# Substitutions in an antibody Fv against a Pseudomonas NIPSNAP domain-containing protein

Target sequence: MITCHVRYVIDPYQLPAFENYSRQWIRVVTRMGGNHHGYFLPAEGANNIAYCLFSFSNLADYERYRSEAEVDPECVELVTQASEQKFILSYERSFLRPVLV

Starting Fv: VH: QVQLQQPGAELVKPGASVKLSCKASGYTFTSYRMNWVKQRPGQGLEWIGNIRPEYGITNYNERFKSKATLTVDTSSSTAYMQLSSLTSDDSAVYYCARNDRKYTAIAYWGQGTLVTVSA VL: EIVMTQAAPSVPVTPGESVSISCRSSKSVLLGRRLSMLYWFLQRPGQSPQLLIYRASERASGVPDRFSGSGSGTAFTLRISRVEAEDVGVYYCLQGVDLPYTFGAGTKLELK

Structure prediction before any mutation:
Amino acid sequence: MITCHVRYVIDPYQLPAFENYSRQWIRVVTRMGGNHHGYFLPAEGANNIAYCLFSFSNLADYERYRSEAEVDPECVELVTQASEQKFILSYERSFLRPVLV
Amino acid sequence: QVQLQQPGAELVKPGASVKLSCKASGYTFTSYRMNWVKQRPGQGLEWIGNIRPEYGITNYNERFKSKATLTVDTSSSTAYMQLSSLTSDDSAVYYCARNDRKYTAIAYWGQGTLVTVSA
Amino acid sequence: EIVMTQAAPSVPVTPGESVSISCRSSKSVLLGRRLSMLYWFLQRPGQSPQLLIYRASERASGVPDRFSGSGSGTAFTLRISRVEAEDVGVYYCLQGVDLPYTFGAGTKLELK
């Protein structure tokens, strides 16, 4: 099991757009075989930092997902939406070994 | 069936403004980007910008940022482009054109509105 | 801004011949590692543009298989085999990877 963690720096004046984007990604990653653990948007503290977490069985499955996502029409539309609206200013991706009960 | 209806022509005076309409039918208006494209007589195509009707979010080609203003009326499924401070360089056909999700591309075009700026 | 260059402003052709139309971009039009956001349109005389090819090589619905697209990165080709009279018009490439989206200047296909 490998978990992808993404830390987003977002435009705090575009939170509704980022939330809509997040809901679509949860559905799309799940359709494509991932286990999505959710997006986590600002509540208290910093107003421009969000996180998401999703998992695959291993890095090979993640890479297969990445390759398929590059041509999937829904994924391409989501990436284009973020690029045009610029609600994501930057991000940092990490791959983690989960410890779960 | 997707249809984008535009007026055939607009005759306007230099220095004035014009508001071009694009009435959409046959699809969920708020779900798709609407693009605007300029074509001068006998010349090529220029992308002016687009608008996402759900949130009213616009993107402009920098060349048109002071010339064009894109808006929508979701209750009438109509996209608008206002062109300001018209000169003879603004005489052109202006198309509205909708993206398609399958193609991730501009795919459905209106018939275009011929704007003529004349003294 | 990505500049799209179609070097030939016109190409004369005899019906039944095959023709190739070139498009070159000043920067890569890849989205991610493999997807070319490159499109071909045909504008027939007196008509609105029509999408022919999306993602460099995929035919839009209803487009005859005599139209094919190829290329990647910065160099692209539209090939028309067995040209017909209805293929007359101006062919434009468009990049859809980076704002502002930009068209090539067009290549006019003319019958001899």
């Amino acid at each position: 099991m490998i978990t992808c963690h993404v830390r987003y720096v977002i435009d705090p004046y575009q939170l509704p757009a980022f939330e809509n984007y997040s809901r679509q990604w949860i559905r799309v990653v799940t359709r494509m075989g991932g286990n999505h653990h959710g997006y986590f948007l600002p509540a208290e503290g910093a107003n421009n930092i969000a996180y998401c977490l999703f998992s695959f069985s291993n890095l090979a499955d993640y890479e297969r997902y990445r390759s398929e996502a590059e041509v999937d029409p829904e994924c391409v539309e989501l990436v284009t939406q973020a690029s045009e609206q610029k609600f994501i200013l930057s991000y940092e991706r990490s791959f983690l070994r989960p410890v779960l009960v | 069936q997707v249809q984008l209806q535009q007026p055939g022509a607009e005759l306007v005076k230099p220095g004035a403004s014009v508001k071009l309409s694009c009435k959409a039918s046959g699809y969920t208006f708020t779900s798709y980007r609407m693009n605007w494209v300029k074509q001068r007589p006998g010349q090529g195509l220029e992308w002016i910008g687009n608008i996402r009707p759900e949130y009213g979010i616009t993107n402009y080609n920098e060349r048109f940022k002071s010339k064009a203003t894109l808006t929508v009326d979701t209750s009438s499924s109509t996209a608008y482009m206002q062109l300001s401070s018209l000169t003879s360089d603004d005489s052109a056909v202006y198309y509205c054109a909708r993206n398609d999700r399958k193609y991730t591309a501009i795919a459905y075009w209106g018939q275009g509105t011929l704007v003529t700026v004349s003294a | 801004e990505i500049v799209m260059t179609q070097a030939a402003p016109s190409v004369p052709v005899t019906p039944g011949e095959s023709v190739s139309i070139s498009c070159r971009s000043s920067k890569s039009v890849l989205l991610g590692r493999r997807l070319s956001m490159l499109y071909w349109f045909l504008q027939r005389p007196g008509q609105s543009p029509q999408l022919l090819i999306y993602r460099a090589s995929e035919r839009a619905s209803g487009v005859p298989d005599r139209f094919s697209g190829s290329g990647s990165g910065t160099a692209f080709t539209l090939r028309i085999s067995r040209v017909e009279a209805e293929d007359v018009g101006v062919y434009y490439c468009l990049q859809g990877v980076d704002l502002p989206y930009t068209f090539g200047a067009g290549t006019k296909l003319e019958l001899k």

The site on this NIPSNAP domain-containing protein is mostly helical. It combines the acidic E63, E70, E77 and E84 with the nonpolar V71, P73, V76 and V79, while P16, A17 and N20 lie on another helical stretch. Target residues carry no prefix, and binder residues are marked H: (heavy chain) or L: (light chain), numbered sequentially along each chain.

Every structure and binding effect here is computed rather than measured, and is best read as a plausible guess.

## Round 1: H:55 and L:55

Changing Y to F at position H:55 and R to Y at position L:55 leaves predicted affinity about the same. In CDR-H2, tyrosine only grazes P16 and N20, whereas phenylalanine rests against N20. In CDR-L2, arginine's hydrogen bond to the V71 backbone gives way to a glancing contact with V76. The pose shifts, and H:R52 and L:M37 lose contact with Q85 and V76, respectively. The starting design remains the running best.

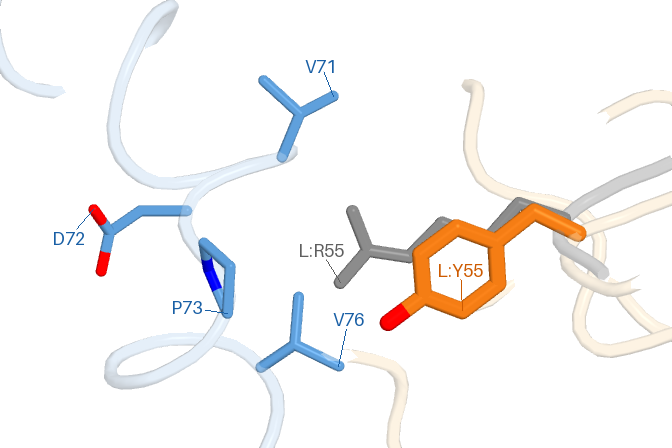
R to Y at position L:55, with the old side chain gray, the new one orange, and target residues V71, D72, P73 and V76 blue. Each close-up shows one of several predicted models, with close polar atoms joined by dashes; the discussion ignores those that don't recur across predictions.

## Round 2: H:50 and L:33

With N to D at position H:50 and R to Y at position L:33, the predicted effect is negative. H:N50 hydrogen-bonds to E84, and L:R33 in CDR-L1 forms salt bridges with E63 and E70. The variant cannot be placed reliably, but adding an acid and removing a base both plausibly suit these glutamates poorly.

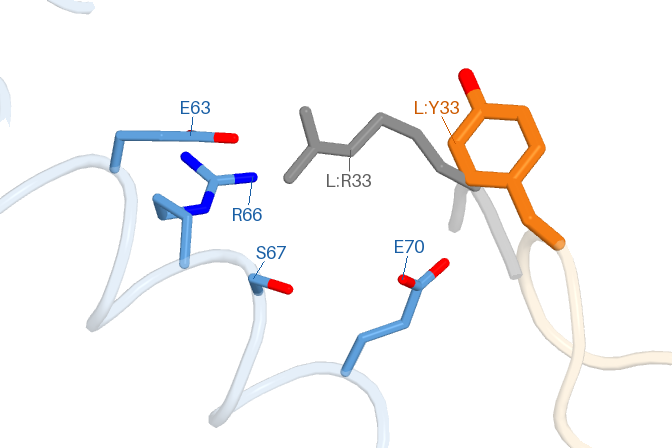
R to Y at position L:33, with target E63, R66, S67 and E70.

## Round 3: H:55 and L:99

Substituting Y to V at position H:55 and L to Y at position L:99 makes predicted affinity fall sharply. Beforehand, H:Y55 makes only marginal contact and L:L99 in CDR-L3 lies against E84. A bulky tyrosine might crowd E84, though no dependable pose is available to show this.

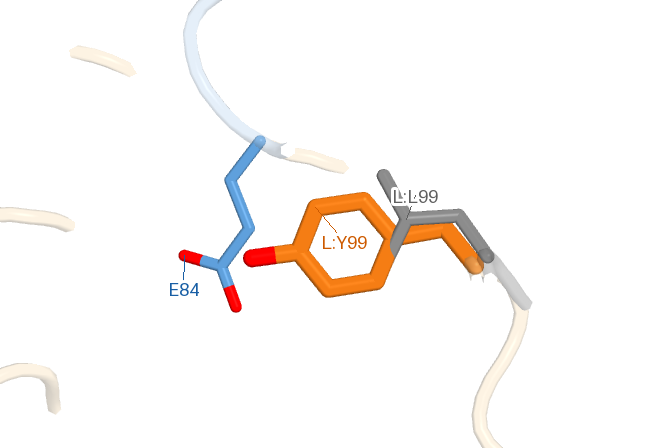
L to Y at position L:99 beside target E84, with the variant laid onto the earlier pose.

## Round 4: L:31 and L:33

The pair L to I at position L:31 and R to K at position L:33 comes out far behind in the prediction. L:L31 normally covers V76 and V79, while L:R33 bridges E63 and E70. Isoleucine branches closer to the backbone, and lysine offers fewer hydrogen-bond donors. The new contacts are uncertain, but preserving hydrophobicity and charge appears insufficient.

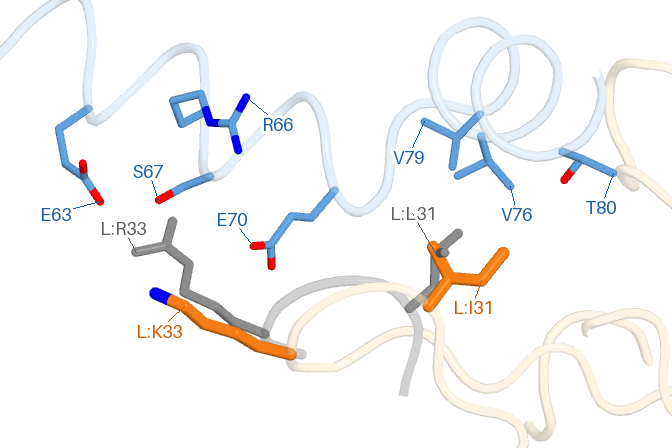
L to I at position L:31 and R to K at position L:33, with target residues including E63, E70, V76 and V79.

## Round 5: L:35 and L:101

Combining L to F at position L:35 with Y to P at position L:101 is computed to be unfavorable. The Fv adopts a different pose, with L:F35 against P73, E74 and E77 instead of leucine's partner, V76. Proline replaces neither the hydrogen bond nor the packing that L:Y101 offers E84, which may help dislodge the binder.

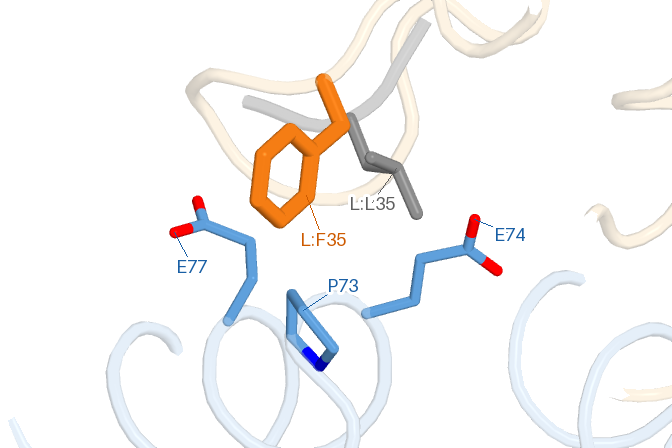
L to F at position L:35 near target P73, E74 and E77, with the old binder laid onto the new pose.

## Round 6: L:33 and L:35

After R to N at position L:33 and L to N at position L:35, predicted affinity is essentially unchanged. L:33 gives up its salt bridges, L:35 leaves V76, and L:R34 loses its salt bridge to E70. All three instead make hydrogen bonds with E70 that involve backbone atoms. These may compensate, along with new packing of L:R34 on V71 and H:Y55 on A17. The starting design is retained.

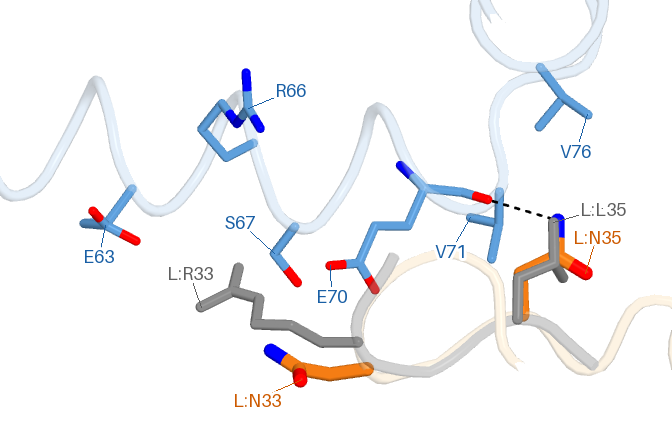
R to N at position L:33 and L to N at position L:35, with target residues including E63, E70, V71 and V76.

## Round 7: H:52 and L:58

With R to Y at position H:52 and E to N at position L:58, predicted affinity rises. H:R52 in CDR-H2 forms salt bridges with E77 and E84. Tyrosine instead lies along Q81, E84 and Q85 and hydrogen-bonds to E84. Nearby, H:Y55 gains a hydrogen bond to the P16 backbone and packing against A17, although L:R55 releases V71.

Because H:R33 already pairs with both glutamates, a ring may be more useful than a second positive charge. L:58 makes no lasting contact in either form, but losing its negative charge could also contribute. Both substitutions enter the running best.

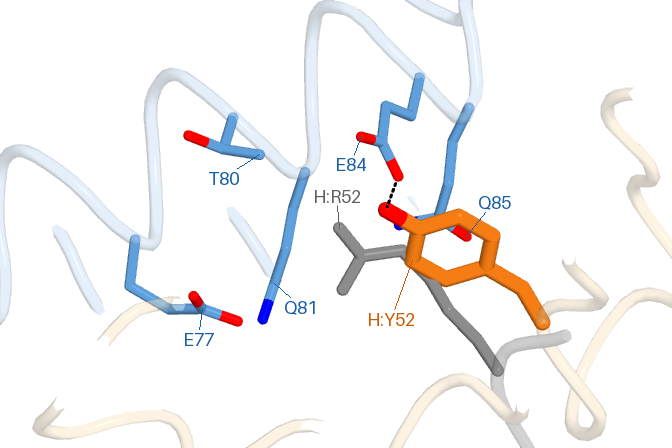
R to Y at position H:52, with target E77, T80, Q81, E84 and Q85.

## Round 8: H:52 and L:34

For Y to H at position H:52 and R to K at position L:34, the predicted effect is strongly negative. In the running best, H:Y52 hydrogen-bonds to E84, and L:R34 links the S67 backbone with E70. The shorter replacements may fail to reach these partners, but the variant's placement is too uncertain to tell.

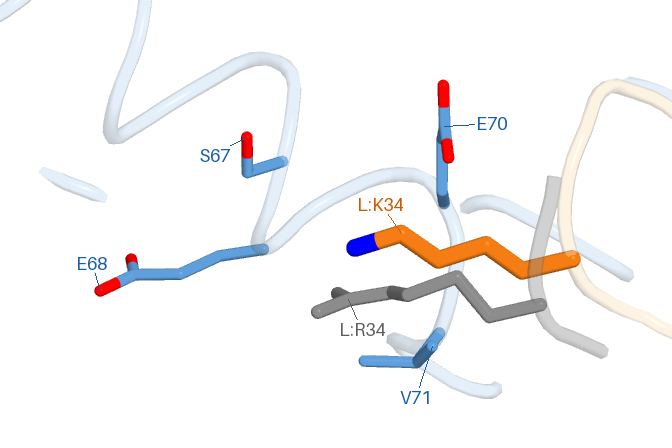
R to K at position L:34, with target S67, E68, E70 and V71.

## Round 9: H:54 and H:104

Changing E to Q at position H:54 and T to N at position H:104 comes out ahead in the prediction. In CDR-H3, threonine touches V76 and T80 and hydrogen-bonds to E77. Asparagine keeps V76 and bonds to the P73 backbone instead, while L:R55 regains the V71 backbone. H:Q54 only brushes N20, but replacing a glutamate that had no stable partner may ease repulsion from the acidic site. Either substitution could be responsible, and both are carried forward.

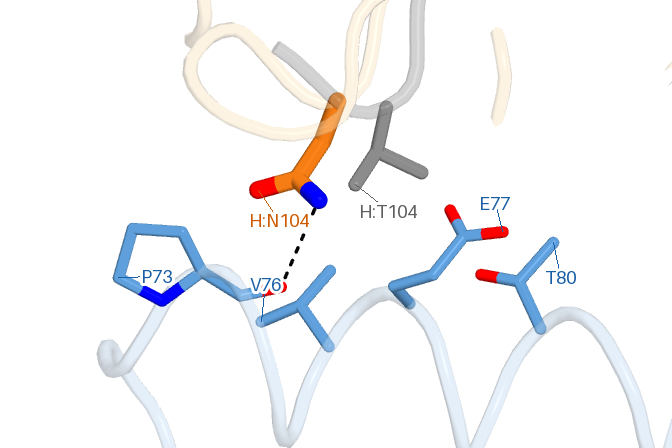
T to N at position H:104, with target P73, V76, E77 and T80.

## Round 10: H:57 and H:99

Following I to T at position H:57 and N to V at position H:99, predicted affinity increases. Threonine sits against Q85 as isoleucine does, and H:99 in CDR-H3 has no persistent target contact before or after. H:Y52 loses its packing on Q81, and H:N59 its hydrogen bond to the E84 backbone, so the contacts do not explain the gain. This variant becomes the running best.

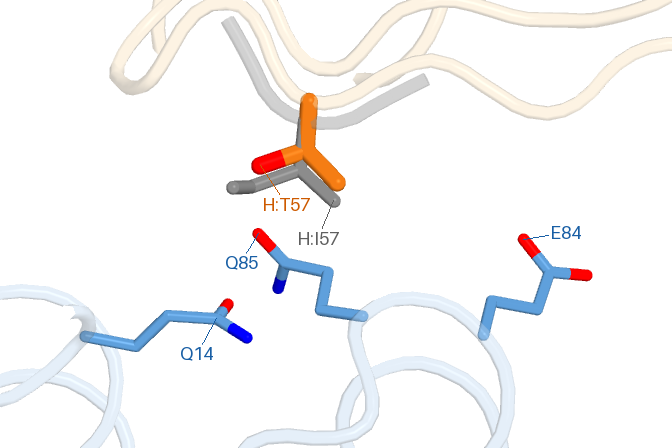
I to T at position H:57, with target Q14, E84 and Q85.

## Round 11: H:52 and L:33

Together, Y to K at position H:52 and R to Y at position L:33 are computed to be highly unfavorable. No trustworthy pose emerges. The pair removes both the ring against E84 and Q85 and the charge facing E63 and E70, so it may loosen two separate parts of the interface at once.

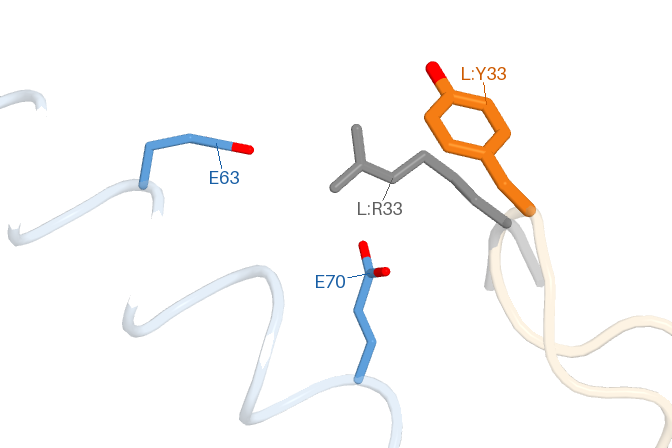
R to Y at position L:33 near target E63 and E70, with the variant laid onto the earlier pose.

## Round 12: H:52 and L:55

With Y to T at position H:52 and R to E at position L:55, predicted affinity decreases steeply. The Fv docks differently, and threonine keeps none of tyrosine's contacts with E84 and Q85. Glutamate cannot donate arginine's hydrogen bond to the V71 backbone and ends up near E74, where repulsion is likely.

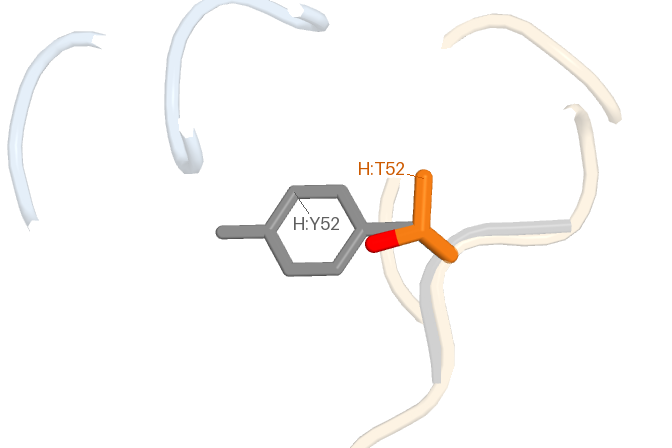
Y to T at position H:52, with the old binder laid onto the new pose and no target residue close enough to draw.

## Round 13: H:52 and L:31

The pair Y to S at position H:52 and L to F at position L:31 comes out roughly level in the prediction. Serine gives up E84 and scarcely reaches Q85, but H:R33 adds contacts with both while losing its E77 salt bridge. L:F31 extends beyond leucine's V76 contact to E70 and V79. These additions may offset the missing tyrosine. The running best is unchanged.

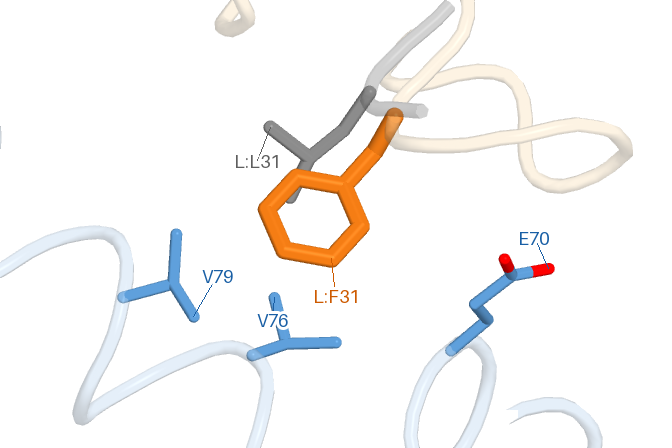
L to F at position L:31, with target E70, V76 and V79.

## Round 14: H:55 and H:101

Substituting Y to T at position H:55 and R to Y at position H:101 has a negative predicted effect. Threonine keeps A17 and hydrogen-bonds to Q85, but loses P16. In CDR-H3, the salt bridge from H:R101 to E77 becomes a hydrogen bond from an uncharged tyrosine, probably a poorer match. L:M37 and L:R55 also lose their contacts with V76 and V71.

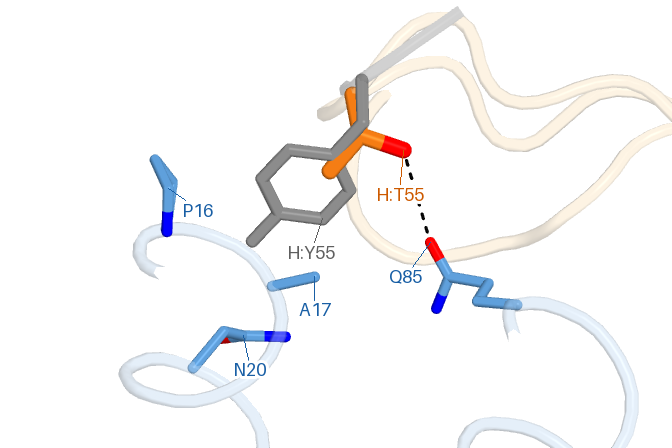
Y to T at position H:55, with target P16, A17, N20 and Q85.

## Round 15: H:104 and L:31

After N to D at position H:104 and L to F at position L:31, predicted affinity falls by a wide margin. In a different pose, H:D104 leaves P73 and V76 to pair with target R31, close to the like-charged E74. L:F31 moves to Q24, V28, E74 and L78. Aspartate is the likelier cause, since its side chain cannot donate a hydrogen bond to the P73 backbone and L:F31 is tolerated in round 13, albeit with another partner substitution.

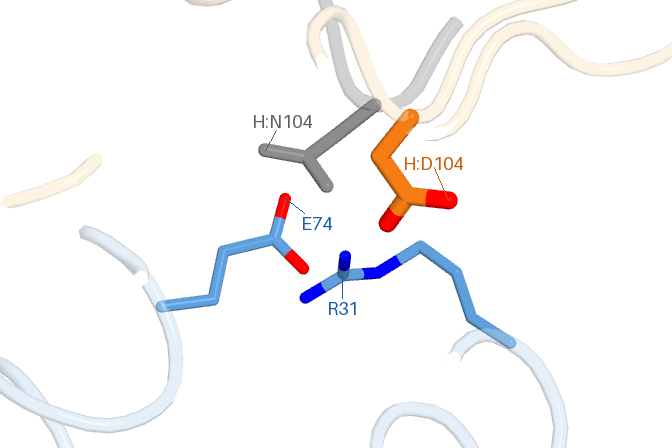
N to D at position H:104 near target R31 and E74, with the old binder laid onto the new pose.

## Round 16: H:101 and L:99

Combining R to T at position H:101 with L to N at position L:99 comes out behind in the prediction. Threonine still touches E77 but cannot form the salt bridge, and asparagine loses leucine's packing against E84. New contacts from H:Y52 to Q81 and H:T57 to Q85 apparently do not make up the difference.

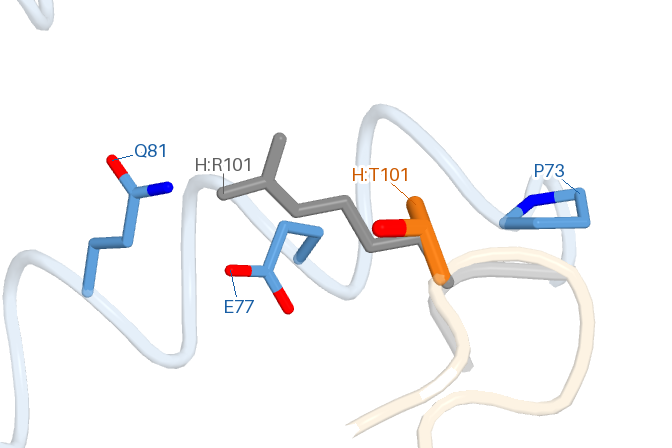
R to T at position H:101, with target P73, E77 and Q81.

## Round 17: H:52 and L:101

Changing Y to P at position H:52 and Y to W at position L:101 is computed to be unfavorable. Both tyrosines hydrogen-bond to E84, whereas neither replacement holds a steady contact. The pose shifts and H:T57 leaves Q85, consistent with the two hydroxyl groups helping to position the Fv.

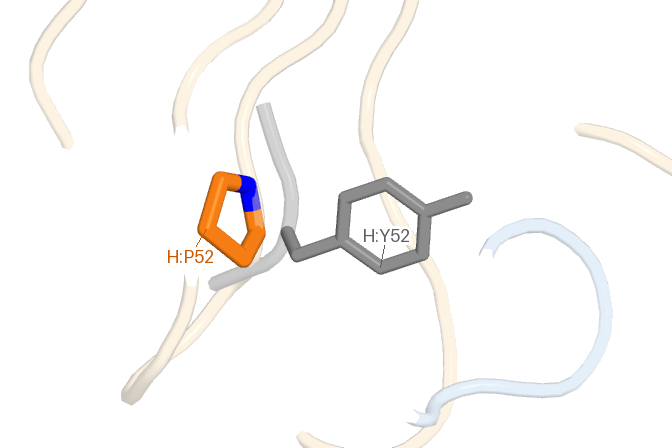
Y to P at position H:52, with the old binder laid onto the new pose and no target residue near enough to show.

## The final design and what the target favors

The best design overall is that of round 10, which comes out far ahead of the start in the prediction. Its substituted residues are H:Y52, H:Q54, H:T57, H:V99, H:N104 and L:N58.

Final Fv: VH: QVQLQQPGAELVKPGASVKLSCKASGYTFTSYRMNWVKQRPGQGLEWIGNIYPQYGTTNYNERFKSKATLTVDTSSSTAYMQLSSLTSDDSAVYYCARVDRKYNAIAYWGQGTLVTVSA VL: EIVMTQAAPSVPVTPGESVSISCRSSKSVLLGRRLSMLYWFLQRPGQSPQLLIYRASNRASGVPDRFSGSGSGTAFTLRISRVEAEDVGVYYCLQGVDLPYTFGAGTKLELK

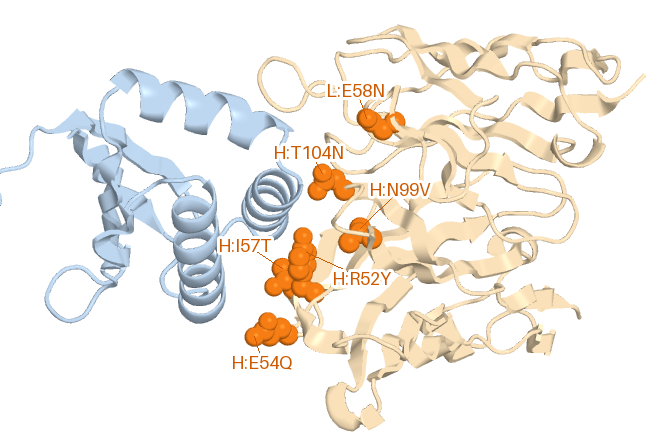
The final complex, with the target pale blue, the binder pale orange and side chains that differ from the start as orange spheres.

The final interface is modelled with confidence, but all substitutions come in pairs, so individual preferences remain inferences. The predictions favor arginines facing the glutamates: H:R33 at E77 and E84, H:R101 at E77, L:R33 at E63 and E70, and L:R34 at E70. They also favor surrounding E84 with neutral hydrogen-bond donors (H:N50, H:Y52 and L:Y101) and the nonpolar L:L99.

Around V76, the favored arrangement is a hydrophobic cover of L:L31, L:L35 and L:M37. Donors at H:Y55, H:N104 and L:R55 reach the backbone of P16, P73 and V71, respectively.

Serine at H:52 or asparagines at L:33 and L:35 appear tolerable when other contacts compensate. The predictions discourage new acids at H:50, H:104 or L:55, proline in place of the tyrosines at E84, and the assumption that lysine can stand in for arginine in CDR-L1.